Editing an antibody Fv against a bacterial DUF3850 domain-containing protein

Target, the DUF3850 domain-containing protein: MKTHILKVDKDLFPDLETGVKNFEVRLNDRDFKVHDYLILKEHCRETGKFTGNIARRIVRYILPGGQYGIEPGYVVLGLQ

Starting Fv, numbered sequentially along each chain: VH: QVQLQESGPGLVKPSETLSLTCTVSGFEIEGDPLHWVRQAPGKGLEWLGVIHDDNSEKYNTPFTSRLTISVDTSKNQFSLKLSSVTAADTAVYYCARRDDDHNFHWGQGTLVTVSS VL: EIVLTQSPDFQSVTPKEKVTITCRASQSVYKLLHWYQQKPDQSPKLLIKHASKLLSGIPSRFSGSGSGTDFTLTINSLEAEDAATYYCQQIYSGKTTFGQGTKLEIK

This is the structural model for those sequences.
């Protein structure tokens, strides 16, 4: 079990924070595993800075890429 | 406006430790994979290693015994230490950050010469 | 380790001609391959990401194609300013690697 710190663009963060968006699409450069923890930090692309808002999620499901039009090397992380 | 800048001694004696720091301005580096790459004079690009936000590290195989990469997010800096250097380690050293769109943002590079 | 082998190592070319540079990976990297341009005393400049996606601000004479193990960078009408060394980079592996480079010179 690992904890990953990931940036989330501030335009997408509100839906993630409320739980309306419960997935992340990422290059699997960190070898994500089911039950890994995510610390998702809201980030402003324009200023290059974190806003201070965070959400904590658990990876509950991993859809590997190479299917459904998702490129190999990417994953869709189902979050709780 | 985002800028990466390598700094450190331009001359290092054989058998000593080469130490470089990358300072990033205009962007907070936490969460980004942070890389070091070098280029010997007249040669190609050689990836050295990466550090992730969880402090996990991957090194190019020839360097695993000599190379340490570290990060200080409070200073928005990351560093390279390469021990037991020889003339073969003379190169331009680049720091790079990989963003969420998979673009690499490179520093300007700094020449380090290993000579007695 | 994923080895990238570029071809040719060196090419002397005439302006306005088409130039093709290849990159072969020792195993599939799918489309997770970047192309860089590097001029003397400069940092590498990303031209194409993910095999074929041209970055903003890069002239349209540059294009990329391929997937799996075989990739091509094409310059359709060479300009004098395109004299540089070109590198491929795979980002599929957590241990990213570069091709050995292809140097283009103007005749």
């Amino acid at each position: 079990m690992k904890t990953h710190i990931l940036k989330v663009d501030k335009d997408l963060f509100p839906d993630l924070e409320t739980g309306v968006k419960n997935f992340e699409v990422r290059l699997n450069d960190r070898d994500f595993k089911v039950h890994d923890y995510l610390i998702l930090k809201e980030h402003c692309r324009e200023t290059g800075k974190f806003t201070g808002n965070i959400a904590r999620r658990i990876v509950r499901y991993i859809l590997p890429g190479g299917q459904y039009g998702i490129e190999p090397g990417y994953v869709v992380l189902g979050l709780q | 406006q985002v800028q990466l800048q390598e700094s450190g001694p331009g001359l290092v004696k054989p058998s000593e430790t080469l130490s470089l720091t990358c300072t990033v301005s205009g962007f907070e580096i936490e969460g980004d994979p942070l890389h070091w790459v070098r280029q010997a004079p007249g040669k190609g690009l050689e990836w050295l290693g990466v550090i992730h936000d969880d402090n996990s590290e991957k090194y190019n195989t020839p360097f695993t015994s000599r190379l340490t990469i570290s990060v200080d997010t409070s200073k928005n800096q990351f560093s390279l230490k390469l021990s037991s250097v020889t003339a073969a380690d003379t190169a331009v050293y680049y720091c790079a950050r990989r963003d969420d769109d998979h673009n690499f943002h490179w520093g300007q590079g700094t020449l380090v010469t290993v000579s007695s | 380790e994923i080895v990238l082998t570029q071809s040719p190592d060196f090419q002397s070319v005439t302006p306005k001609e088409k130039v093709t540079i290849t990159c072969r990976a020792s195993q599939s990297v799918y489309k997770l391959l970047h192309w860089y341009q590097q001029k003397p005393d400069q940092s590498p400049k990303l031209l194409i990401k993910h095999a074929s996606k041209l970055l903003s601000g890069i002239p349209s004479r540059f294009s990329g194609s391929g997937s799996g193990t075989d990739f091509t960078l094409t310059i359709n009408s060479l300009e004098a300013e395109d004299a540089a060394t070109y590198y491929c980079q795979q980002i599929y592996s957590g241990k990213t690697t570069f091709g050995q480079g292809t140097k283009l010179e103007i005749k």

The structures and binding effects described here may be plausible, but all are computed and none is measured.

1. The first candidate is VH E28D+S56N. VH E28, in CDR-H1, hydrogen-bonds to the backbone of target G48 and F50 and rests against K49 and F50, while VH S56, in CDR-H2, grazes target K2. The result is a large predicted gain, and both edits are kept. VH D28 retains those contacts and adds a backbone hydrogen bond to target K7, and VH N56 bonds to the backbone of target T3. Better anchoring to the target's strands probably helps, though this candidate cannot divide the credit.

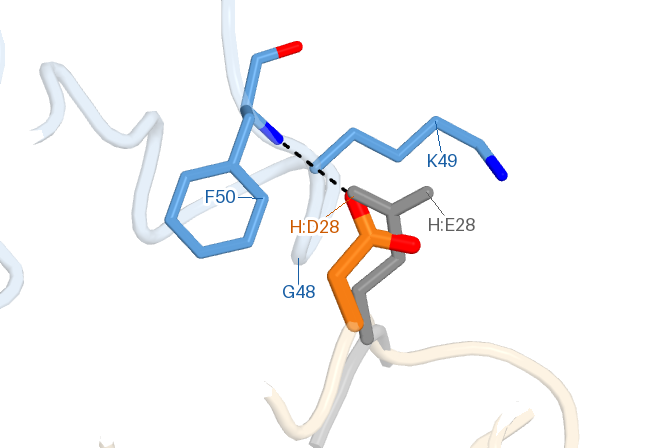
VH E28D beside target G48, K49 and F50, with the old side chain gray, the new one orange and target residues blue. Dashes in these pictures mark polar contacts in a single prediction; the text counts only contacts that most of the models share.

2. VH H102E changes a CDR-H3 histidine lying against target L27 and Y74. It is predicted to strengthen binding and is carried forward. The glutamate keeps both contacts and hydrogen-bonds to target Y74, which VL L32 now also touches. A carboxylate is a good acceptor for a tyrosine hydroxyl, which may explain the gain.

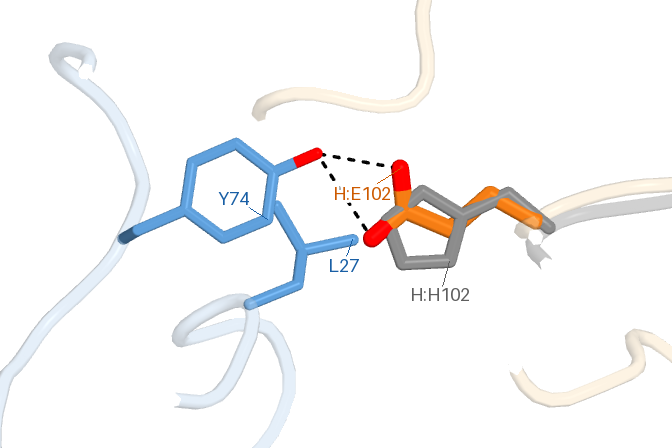
VH H102E beside target L27 and Y74.

3. Next comes VH E30W+P33N+H52Y+R98H. VH E30 contacts target I5 and F50 and forms a salt bridge with K41. Around target D29, VH P33 brushes past, VH R98 makes a salt bridge, and VH H52 touches both it and target R30. This candidate underperforms badly in silico. Although VH N33 gains hydrogen bonds to target D29 and R30, both salt bridges vanish, as does one between VH D53 and target R30. Lost charge pairing is a likely cause, but no edit is isolated.

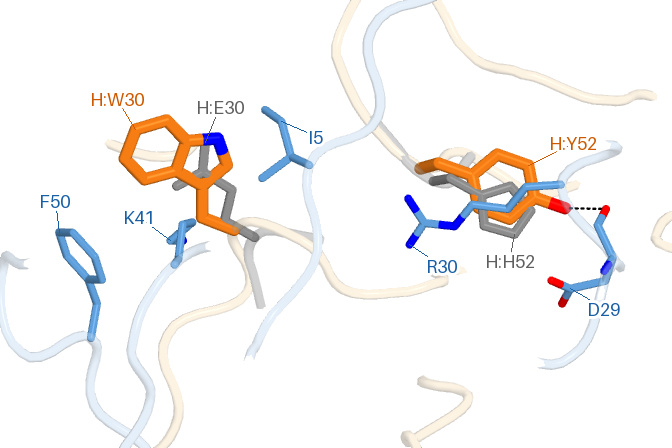
VH E30W+H52Y with target I5, D29, R30, K41 and F50.

4. VH N103V + VL Y30H alters an asparagine with no lasting target contact and a tyrosine resting on target P72. Predicted binding is about the same, and neither edit is kept. VL H30 still meets target P72, suggesting that either ring serves, while VH N56 shifts its hydrogen bond from target T3 to H4.

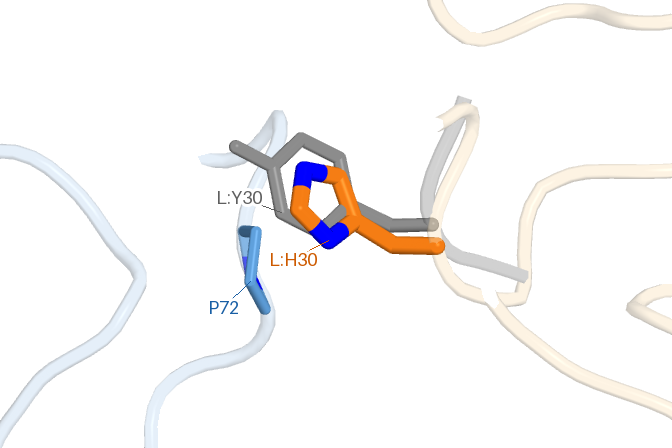
VL Y30H beside target P72.

5. VL H50N replaces a CDR-L2 histidine that only skims target Y74. The candidate ties with the best design so far in silico and is set aside. The asparagine is just as marginal a contact, so this position seems to contribute little.

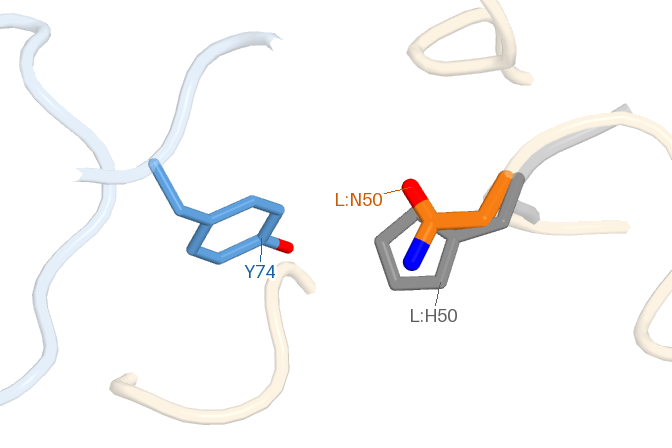
VL H50N near target Y74.

6. VH N55I changes a CDR-H2 residue in faint contact with target K2. The outcome is a predicted loss. Isoleucine finds no stable partner, VH H52 leaves target D29, and VH D53 loses its hydrogen bond to the backbone of target I5. A branched, hydrophobic side chain may disturb the loop that positions these neighbors.

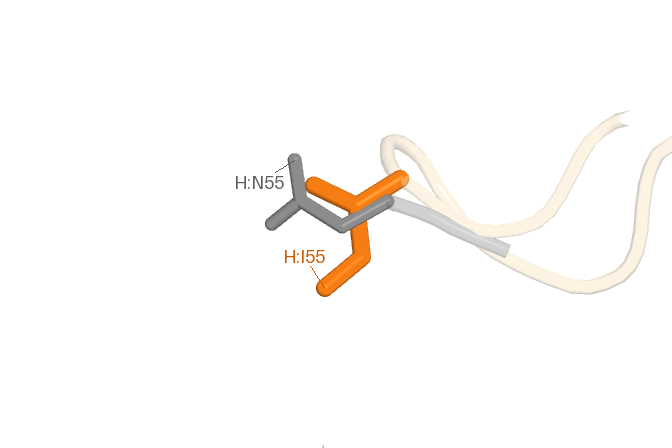
VH N55I, with no target residue close enough to draw.

7. This candidate combines VH F27L+D32A with VL Y92V+G94A. VH F27 lies against target H43 and G48, VH D32 pairs with target K7, VL Y92 covers target G73, and VL G94 grazes target D29. Together the edits are predicted to weaken binding greatly. VL A94 makes closer contact with target D29, but VH L27 keeps only target G48, and VH A32 and VL V92 disengage. Removing two aromatic rings and a salt bridge probably outweighs the added methyl group.

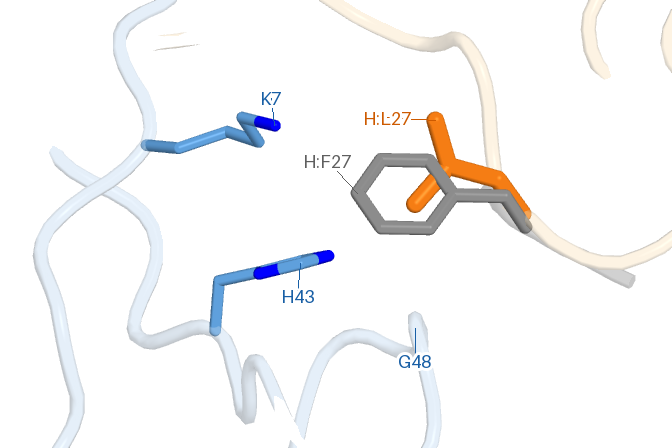
VH F27L with target K7, H43 and G48.

8. VH N56S restores the starting serine where asparagine bonds to the backbone of target T3. It underperforms in silico, so the asparagine stays. Serine makes no lasting contact, and the salt bridge from VH K58 to target D31 goes too, although VH D54 gains one with target K2. The longer amide seems to reach the target better, suggesting that it contributes to the first candidate's gain.

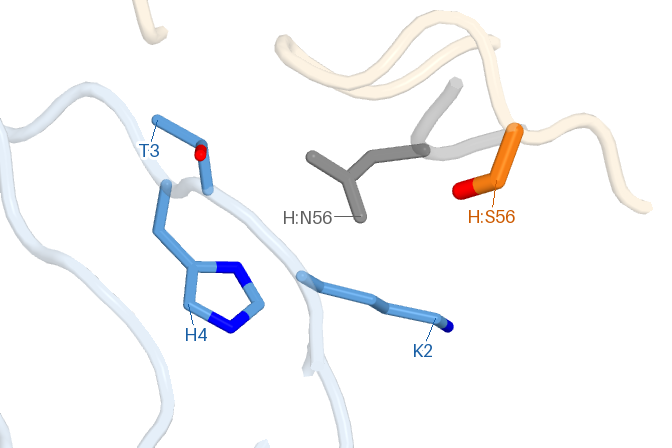
VH N56S near target K2, T3 and H4.

9. In VH G26T+K58N, the old glycine skims target T47 and G48, while the lysine bonds to the backbone of target D29 and pairs with D31. No clear change in binding is predicted, and the edits are dropped. The backbone of VH T26 bonds to target K49, but VH N58 loses both contacts and VH D53 loses its salt bridge to target R30. These effects may cancel, or each may be small.

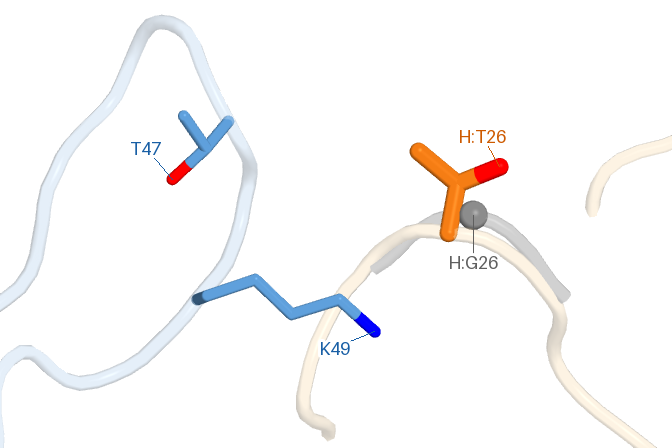
VH G26T beside target T47 and K49.

10. VH H52F arrives with VL Y30H+K53T+S93T. VH H52 lies against target D29 and R30, VL Y30 rests on target P72, and the other two residues have no regular target partner. The candidate outperforms the best design so far in silico, and all four edits are kept. The edited positions gain no contacts, but VH F27 and the backbone of VH E30 now engage target K7, and the positive VH R97 no longer sits near that lysine. A more favorable setting for target K7 may be the reason, though no single edit can be credited.

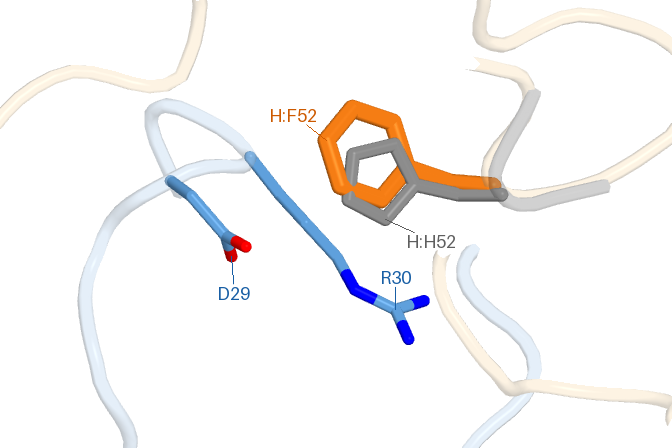
VH H52F beside target D29 and R30.

11. Now consider VH D32T+P33L+K58L+D100E. VH D32, K58 and D100 form salt bridges with target K7, D31 and R26 respectively, and VH P33 brushes target D29 and R30. A large predicted loss follows. VH E100 keeps its bridge and VH L33 remains peripheral, but VH T32 offers target K7 only a hydrogen bond, VH L58 detaches, and VH D53 loses its bridge to target R30. The combined loss of charge pairs is a plausible cause.

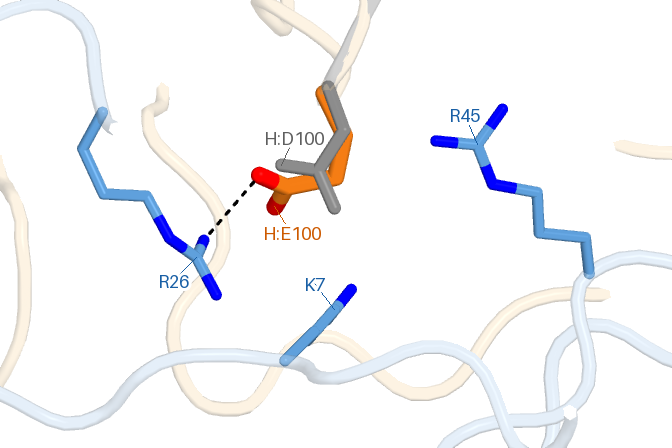
VH D100E with target K7, R26 and R45.

12. VH N55D+E57S changes two CDR-H2 residues that currently have no persistent target contact. The result is a tie in silico, and neither edit is adopted. The new side chains also stay clear of the target. Aspartate resembles asparagine in shape and polarity, which may be why VH position 55 accepts it more readily than isoleucine.

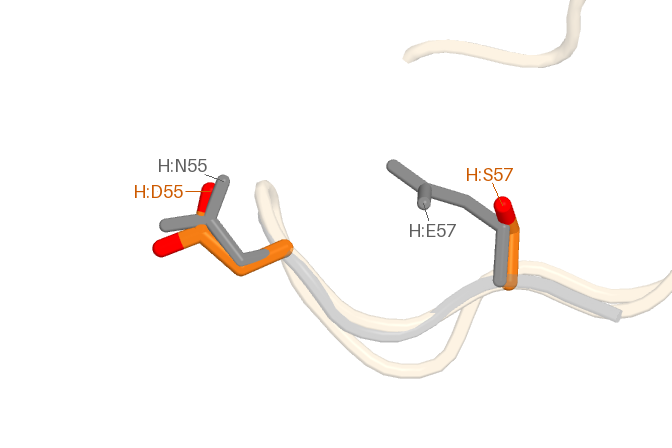
VH N55D+E57S, with no target residue near enough to show.

13. VH F27L+N56S revisits two edits. By now VH F27 touches target K7, H43 and G48, while VH N56 only grazes target K2 and H4. The pair is predicted to weaken binding sharply. VH L27 retains only target G48, VH S56 skims target K2, and VH R97 again approaches the like-charged target K7. Both candidates containing VH F27L fare very poorly, suggesting that the ring matters, although that edit is never tested alone.

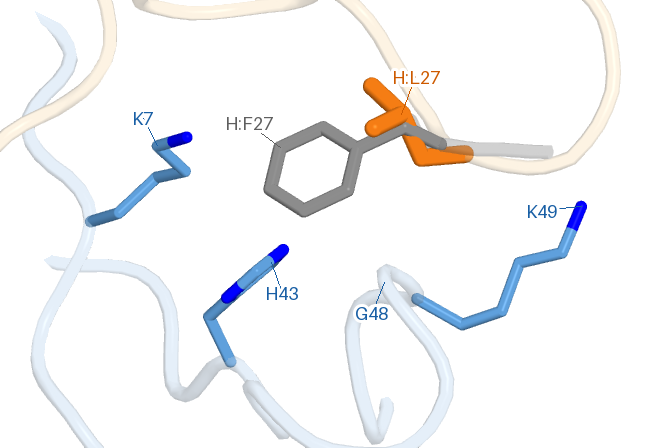
VH F27L with target K7, H43, G48 and K49.

14. VL H30I replaces the CDR-L1 histidine resting on target P72. It underperforms by a wide margin in silico. Isoleucine still touches the proline, so the local contacts do not explain the result. On the other chain, VH D53 loses its bonds to target I5 and R30. Perhaps a flat ring, whether tyrosine or histidine, seats the Fv in a way that a branched side chain cannot.

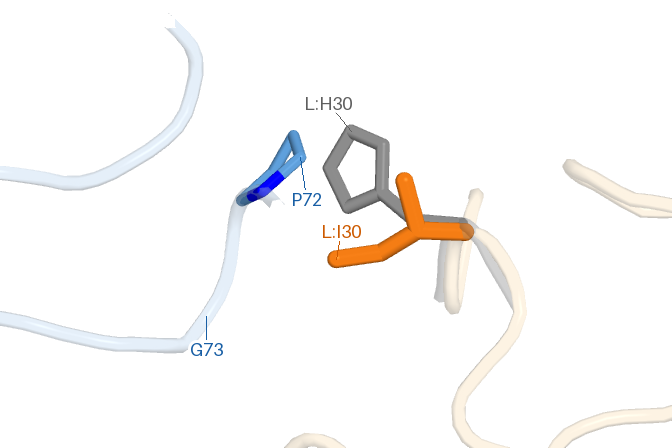
VL H30I beside target P72 and G73.

15. VH D28E+D32E lengthens two acidic side chains. VH D28 contacts target K7, G48, K49 and F50, including a salt bridge to K49, and VH D32 pairs with target K7. Predicted binding holds about level, and the aspartates stay. VH E28 loses the bond to target K7 and the bridge to K49 but keeps its bonds to the target backbone, while VH E32 keeps its salt bridge. At least in combination, the longer acids seem acceptable.

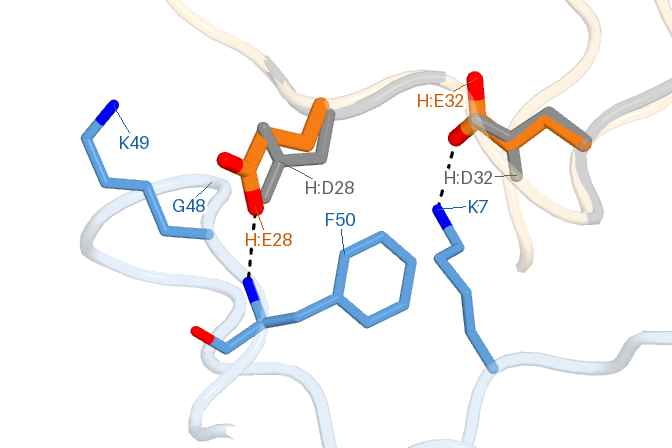
VH D28E+D32E with target K7, G48, K49 and F50.

The best design overall is candidate 10, a large predicted gain over the start, with a confidently modelled interface. It carries VH E28D+H52F+S56N+H102E and VL Y30H+K53T+S93T.

Final Fv: VH: QVQLQESGPGLVKPSETLSLTCTVSGFDIEGDPLHWVRQAPGKGLEWLGVIFDDNNEKYNTPFTSRLTISVDTSKNQFSLKLSSVTAADTAVYYCARRDDDENFHWGQGTLVTVSS VL: EIVLTQSPDFQSVTPKEKVTITCRASQSVHKLLHWYQQKPDQSPKLLIKHASTLLSGIPSRFSGSGSGTDFTLTINSLEAEDAATYYCQQIYTGKTTFGQGTKLEIK

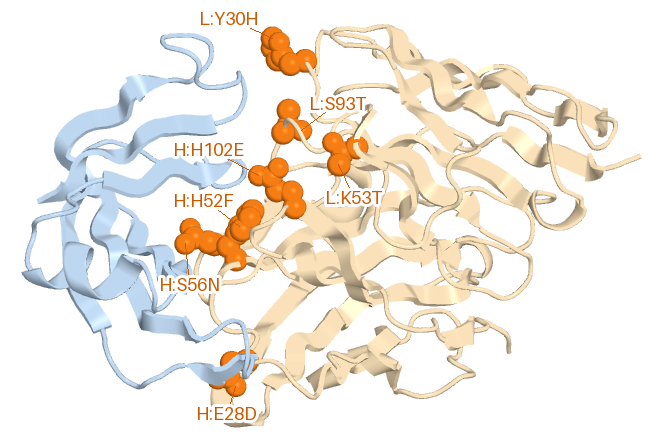
The final complex, with the target pale blue, the binder pale orange and side chains that differ from the start as orange spheres.

The predictions favor an acidic CDR-H1 facing the target's lysines: VH D28 at target K49 and the adjacent backbone, VH E30 at target K41, and VH D32 at target K7, with the aromatic VH F27 alongside. In CDR-H2, they favor asparagine over serine at VH 56, and the best model has VH F52 and D53 meeting target R30. In CDR-H3, VH R98, D100 and D101 complement target D29, R26 and R45, and glutamate is preferred to histidine at VH 102, beside target Y74. Rings at VL 30 and, less certainly, VL 92 suit target P72 and G73.

The predictions argue against isoleucine at VH 55 or VL 30, against removing several salt bridges at once, and probably against leucine at VH 27. Even an edit that preserves its own contacts deserves checking for its effect on the rest of the interface.